# Fitting a nanobody around a proline on TonB

A proline sits in an exposed strand of TonB, an energy transducer from Flavobacterium, and several side chains of our starting nanobody gather around its ring. Every structure and outcome here is computed by a model, with nothing measured.

Target, possibly a single domain: MALQGNIAGDPKGNTNESTPSFISAIPPIPETPLTPGILEKSPEFPGGINAFIKIVSSRFQTPEIEESNTIKILVYFVVEPDGSITNISVPRSPGFDLDKEAIRVLKSIKTKWELGIYQGQAVRTQYSLPITIQIN

Starting nanobody: EVQLVESGGGLVQTGGSLRLSCTASGSIGSVLYEGWYRQVPGTQYELVAGIFDEDDTFYEDSVKGRFTISRDNAKNTLYLQMNSLKPEDTGMYYCAGYWRSGSHMSWGQGTQVTVSS

Predicted complex (target, then binder):
């Protein structure tokens, strides 16, 4: 939204359409996802992160592993300003194509995240999430 | 909630060492994951090293053999020992963790590490 400096209104204002369609000056929002250390509010999943993890665990398909085991995966993704998640990656995979499975499951979750806030605005936020899945 | 405070950053010459500390306080329960992350301004943060429960550690490739993550449970403190530092290790270092009782990962505010040539 641009500054319209020169459109007259009464008194100086633009009450009839009101106010301006101004264009308030909006601080630049970085294209690179922001880190949580500078956010006023971190992104949140509706019902909390435990609700998200329960959905992931319920949809996660593991290969036939004969031993009882705990699978620990760290995932990265970006929470977008529209509440979707993108750029899903798995910097630590326990093998057995579980990185691909984690990506599949996260993509299947359509629920929108509540957004991170920086300087009063919803921003792209990089998110790191450890997931622990019990096989048994 | 868990609060995290980093310390130990500073200016060091190439080849030098630093030890970062991250002390957790507040409503601390069973830890599930803790990690160190770093960021050069204008970039995404990247994992440096992580530790799951039961001392299951892992490292980003460029720091393997030079950095060691560890935890002292009695002090609720996470450490990153950084040896053989290089200019490309320069950045803001954050600790983060996820506790079983928590609703999200908790993050510290960061400590600056600057490695001069």
């Amino acid at each position: 939204m641009a500054l319209q400096g020169n459109i007259a209104g009464d008194p100086k204002g633009n009450t009839n359409e009101s106010t301006p369609s101004f264009i308030s000056a909006i601080p630049p929002i970085p294209e690179t996802p922001l880190t949580p250390g500078i956010l006023e509010k971190s992104p949140e999943f509706p019902g909390g992160i435990n609700a998200f993890i329960k959905i992931v665990s319920s949809r996660f398909q593991t290969p036939e592993i004969e031993e009882s085991n705990t699978i620990k995966i760290l995932v990265y993704f970006v929470v977008e300003p529209d509440g979707s998640i993108t750029n899903i990656s798995v910097p630590r995979s326990p093998g057995f194509d579980l990185d691909k499975e984690a990506i599949r499951v996260l993509k299947s979750i359509k629920t929108k995240w509540e957004l991170g806030i920086y300087q009063g605005q919803a921003v792209r936020t990089q998110y790191s999430l450890p997931i622990t899945i019990q096989i048994n | 909630e868990v609060q995290l405070v980093e310390s130990g950053g500073g200016l060091v010459q190439t080849g030098g060492s630093l030890r970062l500390s991250c002390t957790a306080s507040g409503s601390i329960g069973s830890v599930l994951y803790e990690g160190w992350y770093r960021q050069v301004p204008g970039t995404q943060y990247e994992l440096v090293a992580g530790i799951f429960d039961e001392d299951d550690t892992f490292y980003e490739d460029s720091v393997k053999g030079r950095f060691t993550i560890s935890r002292d449970n009695a002090k609720n403190t996470l450490y990153l020992q950084m040896n053989s530092l290089k200019p490309e290790d320069t950045g803001m270092y954050y600790c983060a963790g996820y506790w079983r009782s928590g609703s999200h990962m908790s993050w510290g505010q960061g400590t600056q590490v600057t490695v001069s040539s």

The proline is target P130. Numbering runs sequentially along each chain. Swaps are always in the binder, and each design is compared with the best so far, the incumbent.

## 1. What if three CDRs change together?

The swaps are Y to R at position 33, D to L at 53 and Y to V at 98. Both tyrosines touch target P130, and D53 salt-bridges target K72.

Result: The combination is computed to be very unfavorable. No reliable pose emerges, so blame is hard to assign.

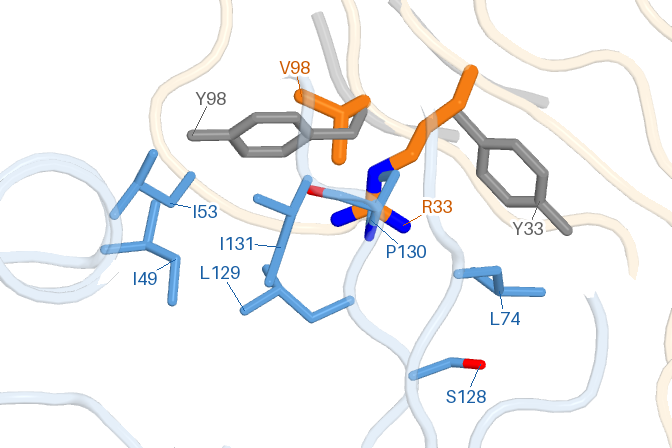
Y to R at 33 and Y to V at 98, overlaid on the earlier pose near target L74 and P130, with old side chains gray, new ones orange and the target blue. These views use one predicted model apiece and draw its polar contacts as dashes; only those that persist from model to model count as bonds in the text.

## 2. How much does the rim matter?

We swap E to N at position 54 and S to A at 103. The old residues only graze target K72 and I49, respectively.

Result: The modelled interaction gets much weaker, with no dependable pose. Such faint contacts do not explain the drop.

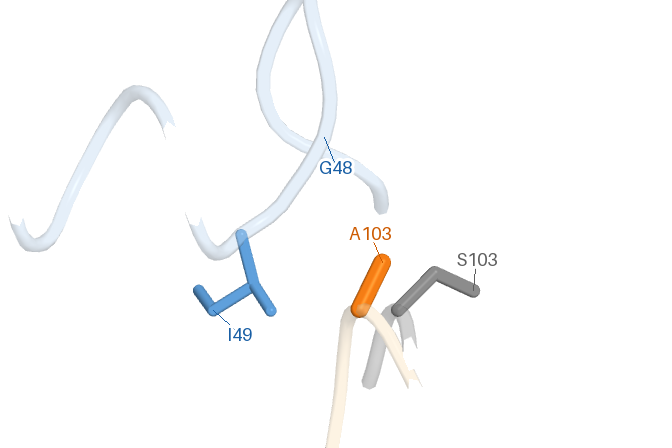
S to A at 103, overlaid on the earlier pose near target G48 and I49.

## 3. Can a tyrosine move along CDR3?

This design swaps Y to L at position 98 and S to Y at 103. Y98 touches target I49, I53 and P130 and hydrogen-bonds to N50, while S103 brushes I49.

Result: The pair is predicted to be helpful and becomes the incumbent. L98 keeps only the proline contact, and Y103 forms a backbone-to-backbone hydrogen bond with target I49. That bond may anchor the loop, though neither swap is isolated.

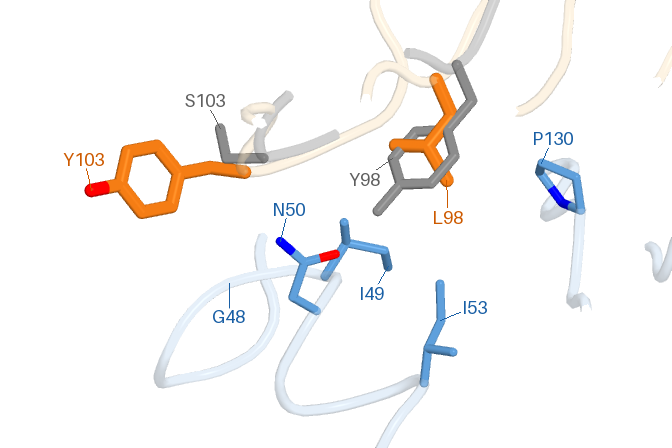
Y to L at 98 and S to Y at 103, with target I49, N50 and P130.

## 4. Histidine or asparagine?

The swap is H to N at position 104. H104 lightly touches target S42, P43, E44, I49 and Y127.

Result: The modelled interaction gets much stronger, and N104 is carried forward. It hydrogen-bonds to target Y127 and the P43 backbone, while binder Y103 settles against target E44 and G47. The compact amide probably reaches polar partners that the ring could not.

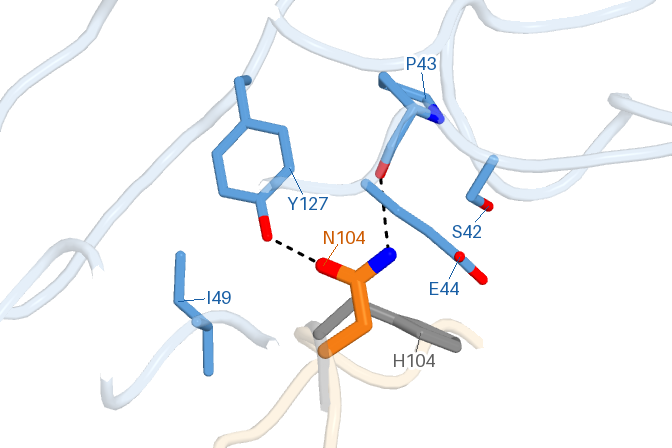
H to N at 104, with target P43, E44 and Y127.

## 5. What does CDR2's charge contribute?

Here we swap Y to F at position 33, D to G at 53 and D to N at 56. Y33 touches target P130. Both aspartates salt-bridge target K72, and D56 also pairs with R92.

Result: A large loss is predicted. F33 keeps its contact, but G53 disengages and N56 merely rests against target K72. Losing charge beside this basic patch is the likely cost.

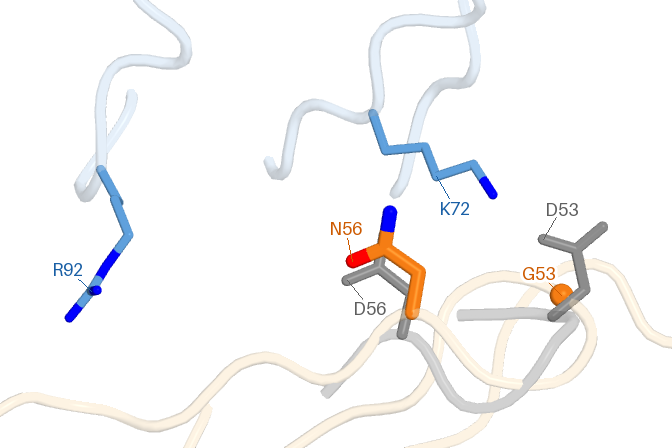
D to N at 56 and D to G at 53, with target K72 and R92.

## 6. What does one hydroxyl do?

Now Y to F at position 33 comes alone. Y33 lies against target P130.

Result: The swap is predicted to be harmless, and the incumbent stays. F33 holds the same contact, so the hydroxyl seems dispensable. This also points to the aspartate swaps in design 5.

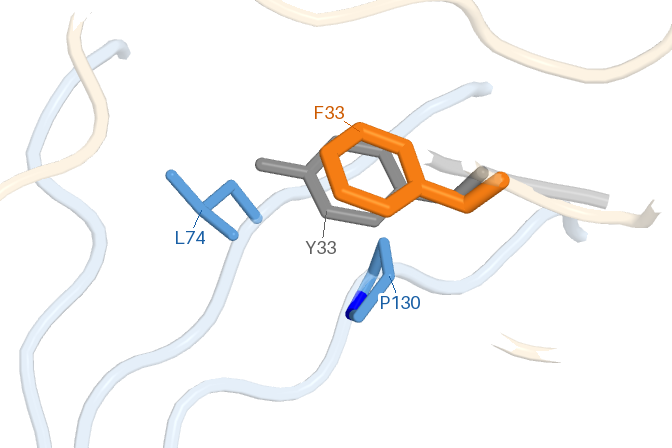
Y to F at 33, with target L74 and P130.

## 7. How about a larger ring?

We swap F to W at position 52, where F52 touches target K72, R92 and P130.

Result: Predicted binding is essentially unchanged, so F52 stays. W52 adds target I73 and I131 but leaves R92, as does binder D56. The gains and losses may cancel.

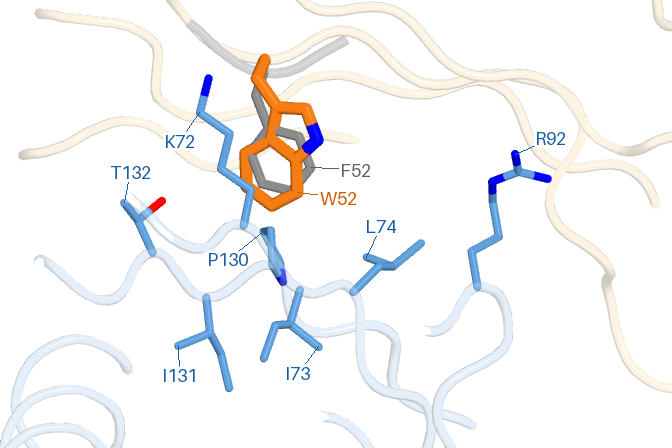
F to W at 52, with target K72, I73, R92, P130 and I131.

## 8. How does CDR3 take a reshaping?

The swaps are L to N at position 98, N to G at 104 and M to L at 105. L98 and M105 touch target P130, and N104 bonds to target P43 and Y127.

Result: This is computed to be highly unfavorable, and the pose becomes uncertain. Glycine cannot make the amide's bonds, which is one plausible cause.

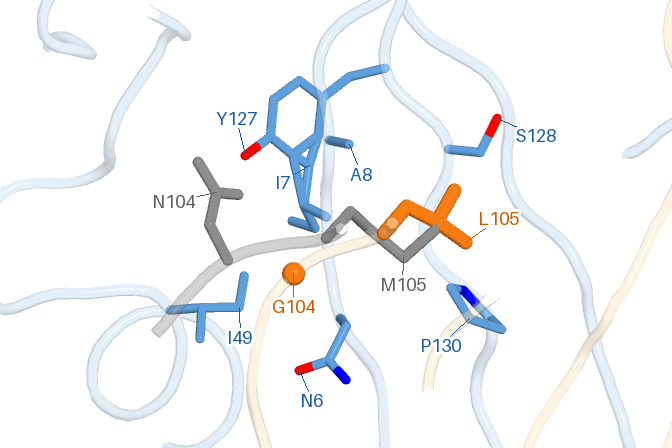
M to L at 105 and N to G at 104, with target Y127, S128 and P130.

## 9. Where can rings go?

We swap D to Y at position 56, F to P at 58 and G to F at 102. D56 pairs with target K72 and R92, F58 touches L74 and R92, and G102 skims I49 and N50.

Result: Modelled binding weakens sharply, leaving no trustworthy pose. Lost charge, a proline-distorted backbone or crowding could each contribute.

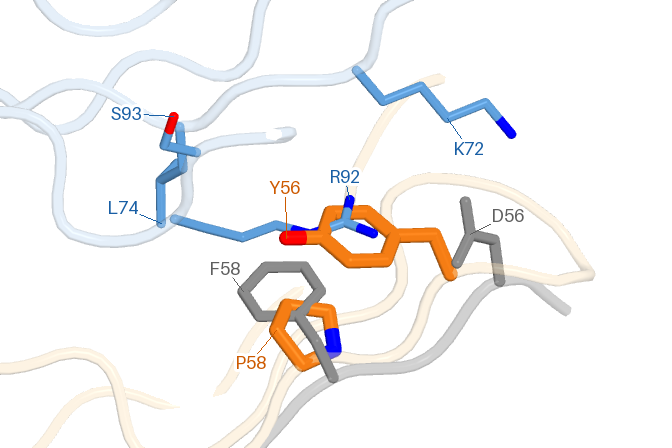
D to Y at 56 and F to P at 58, overlaid on the earlier pose near target K72, L74 and R92.

## 10. What about three neighbours at once?

The swaps are G to L at position 102, Y to N at 103 and N to V at 104. The old trio faces the target's P43 to N50 stretch, with N104 also bonding to Y127.

Result: The design is predicted to be very harmful. N103 keeps the backbone bond to target I49, but L102 and V104 make only glancing contact. Valine's inability to replace the amide's bonds is a likely factor.

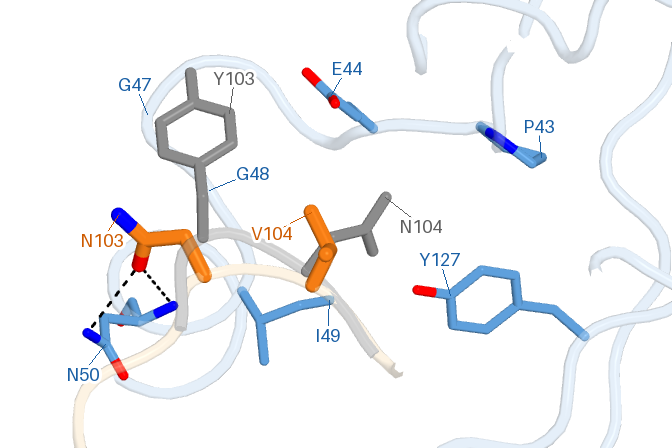
Y to N at 103 and N to V at 104, with target P43, I49 and Y127.

## 11. What happens with a histidine in CDR1?

This design swaps L to H at position 32, Y to F at 33 and F to W at 52. L32 has no steady contact, while Y33 and F52 touch target P130.

Result: The modelled interaction gets stronger, and all three join the incumbent. H32 hydrogen-bonds to target T132 and the P130 backbone. The other swaps were each neutral alone, so histidine is the likely contributor, though they may cooperate.

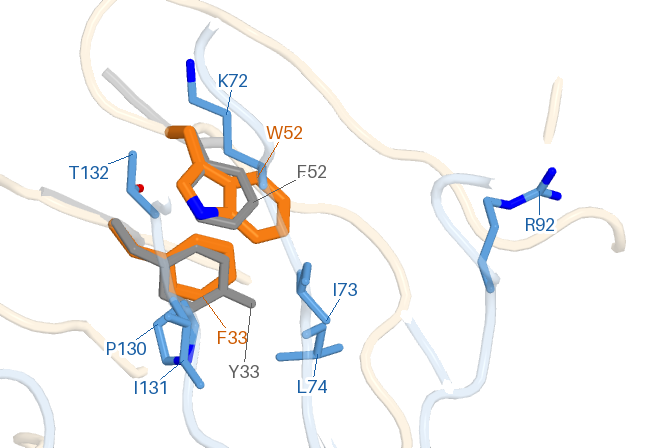
F to W at 52 and Y to F at 33, with target K72, I73 and P130.

## 12. How much bulk does the interface use?

We swap F to L at position 58, L to G at 98 and M to L at 105. F58 touches target R92, L98 meets P130, and M105 spans Y127 and P130.

Result: These swaps are computed to be strongly unfavorable. L58 adds target L74, L105 trades Y127 for S128, and G98 loses contact. Uncovering part of the proline may be costly.

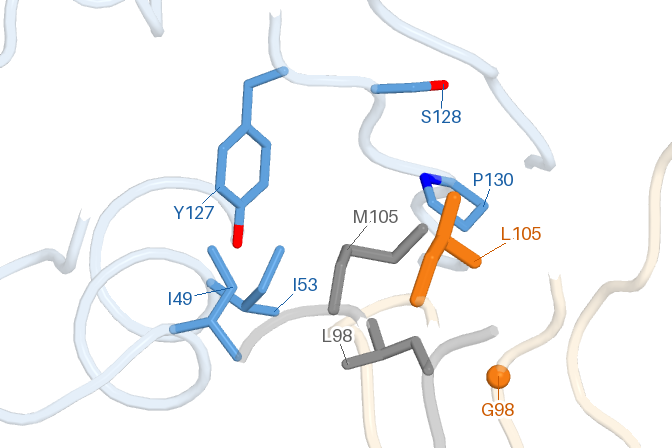
M to L at 105 and L to G at 98, with target Y127, S128 and P130.

## 13. What do H32 and Y103 provide?

The swaps are H to L at position 32 and Y to G at 103. H32 bonds to target P130 and T132, and Y103 lies along target E44, G47 and G48.

Result: Predicted binding falls steeply. L32 disengages, G103 retains only the backbone bond to target I49, and binder N104 loses target P43. Missing CDR1 bonds and a looser CDR3 could both matter.

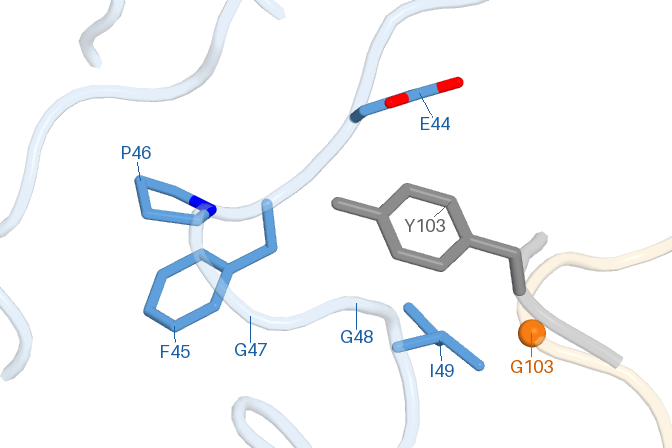
Y to G at 103, with target E44, G47, G48 and I49.

## 14. What does a charge reversal do?

We swap R to D at position 100. R100 has a backbone hydrogen bond to target N50.

Result: The modelled interaction gets far weaker. D100 keeps that bond, so the contacts offer no explanation. Loop shape or longer-range electrostatics may be involved.

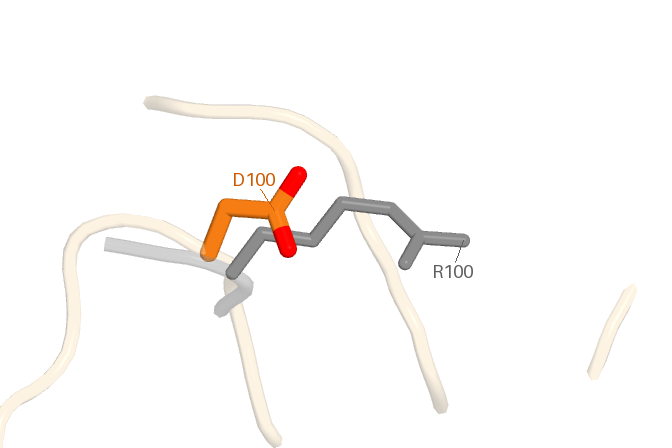
R to D at 100, with no target residue close enough to draw.

## 15. How does arginine suit position 98?

This design swaps F to L at position 58 and L to R at 98. F58 touches target R92, and L98 touches target P130.

Result: The pair is predicted to be markedly harmful. L58 keeps its contact, while R98 leaves the proline to bond with target N50, a bond that binder R100 loses. Position 98 probably prefers a nonpolar side chain, though L58 may share the blame.

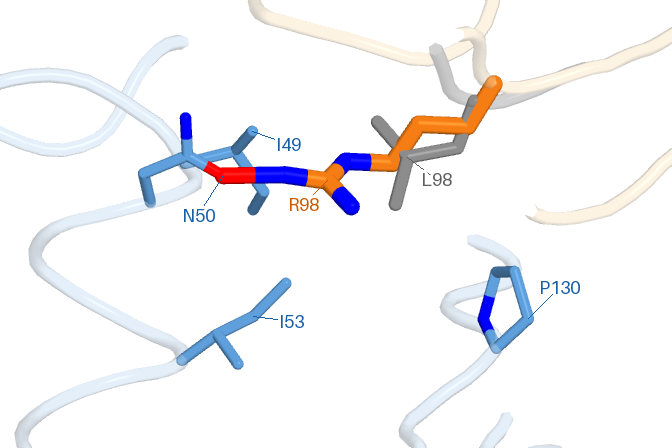
L to R at 98, with target N50 and P130.

## 16. Ring or amide at 103?

Here Y to N at position 103 comes alone. Y103 contacts target E44, G47 and G48, and its backbone bonds to I49.

Result: Modelled binding holds about level, and Y103 stays. N103 keeps only the backbone bond, so the ring seems optional. Design 10's loss therefore probably came from position 102 or 104.

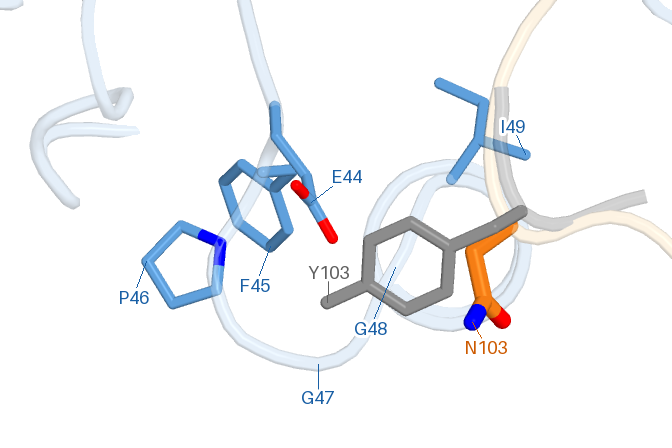
Y to N at 103, with target E44, G47, G48 and I49.

## What this target wants

Design 11 is the overall best. It carries H32, F33, W52, L98, Y103 and N104, and is predicted to bind far better than the start, with a confidently modelled interface.

Final nanobody: EVQLVESGGGLVQTGGSLRLSCTASGSIGSVHFEGWYRQVPGTQYELVAGIWDEDDTFYEDSVKGRFTISRDNAKNTLYLQMNSLKPEDTGMYYCAGLWRSGYNMSWGQGTQVTVSS

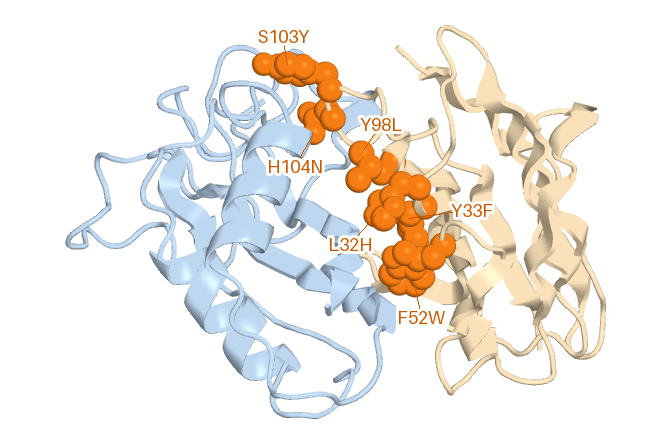
The final complex, with the target pale blue, the binder pale orange and changed side chains as orange spheres.

The predictions favor nonpolar cover for target P130, from aromatics at binder positions 33 and 52 together with L98 and M105. Around it they favor well-placed hydrogen bonds: most clearly binder N104 to target P43 and Y127, and probably binder H32 to target T132 and the P130 backbone. Position 103 takes tyrosine or asparagine, with its backbone bonded to target I49.

Acidic residues at binder positions 53 and 56 appear to suit target K72 and R92. Framework residues Y37, Q44, Y45 and L47 also carry the interface, but were never varied.

The predictions argue against aspartate at position 100. Less certainly, because these swaps came in groups, they argue against removing CDR2's aspartates, replacing N104 with glycine or valine, and putting glycine or a polar residue at 98.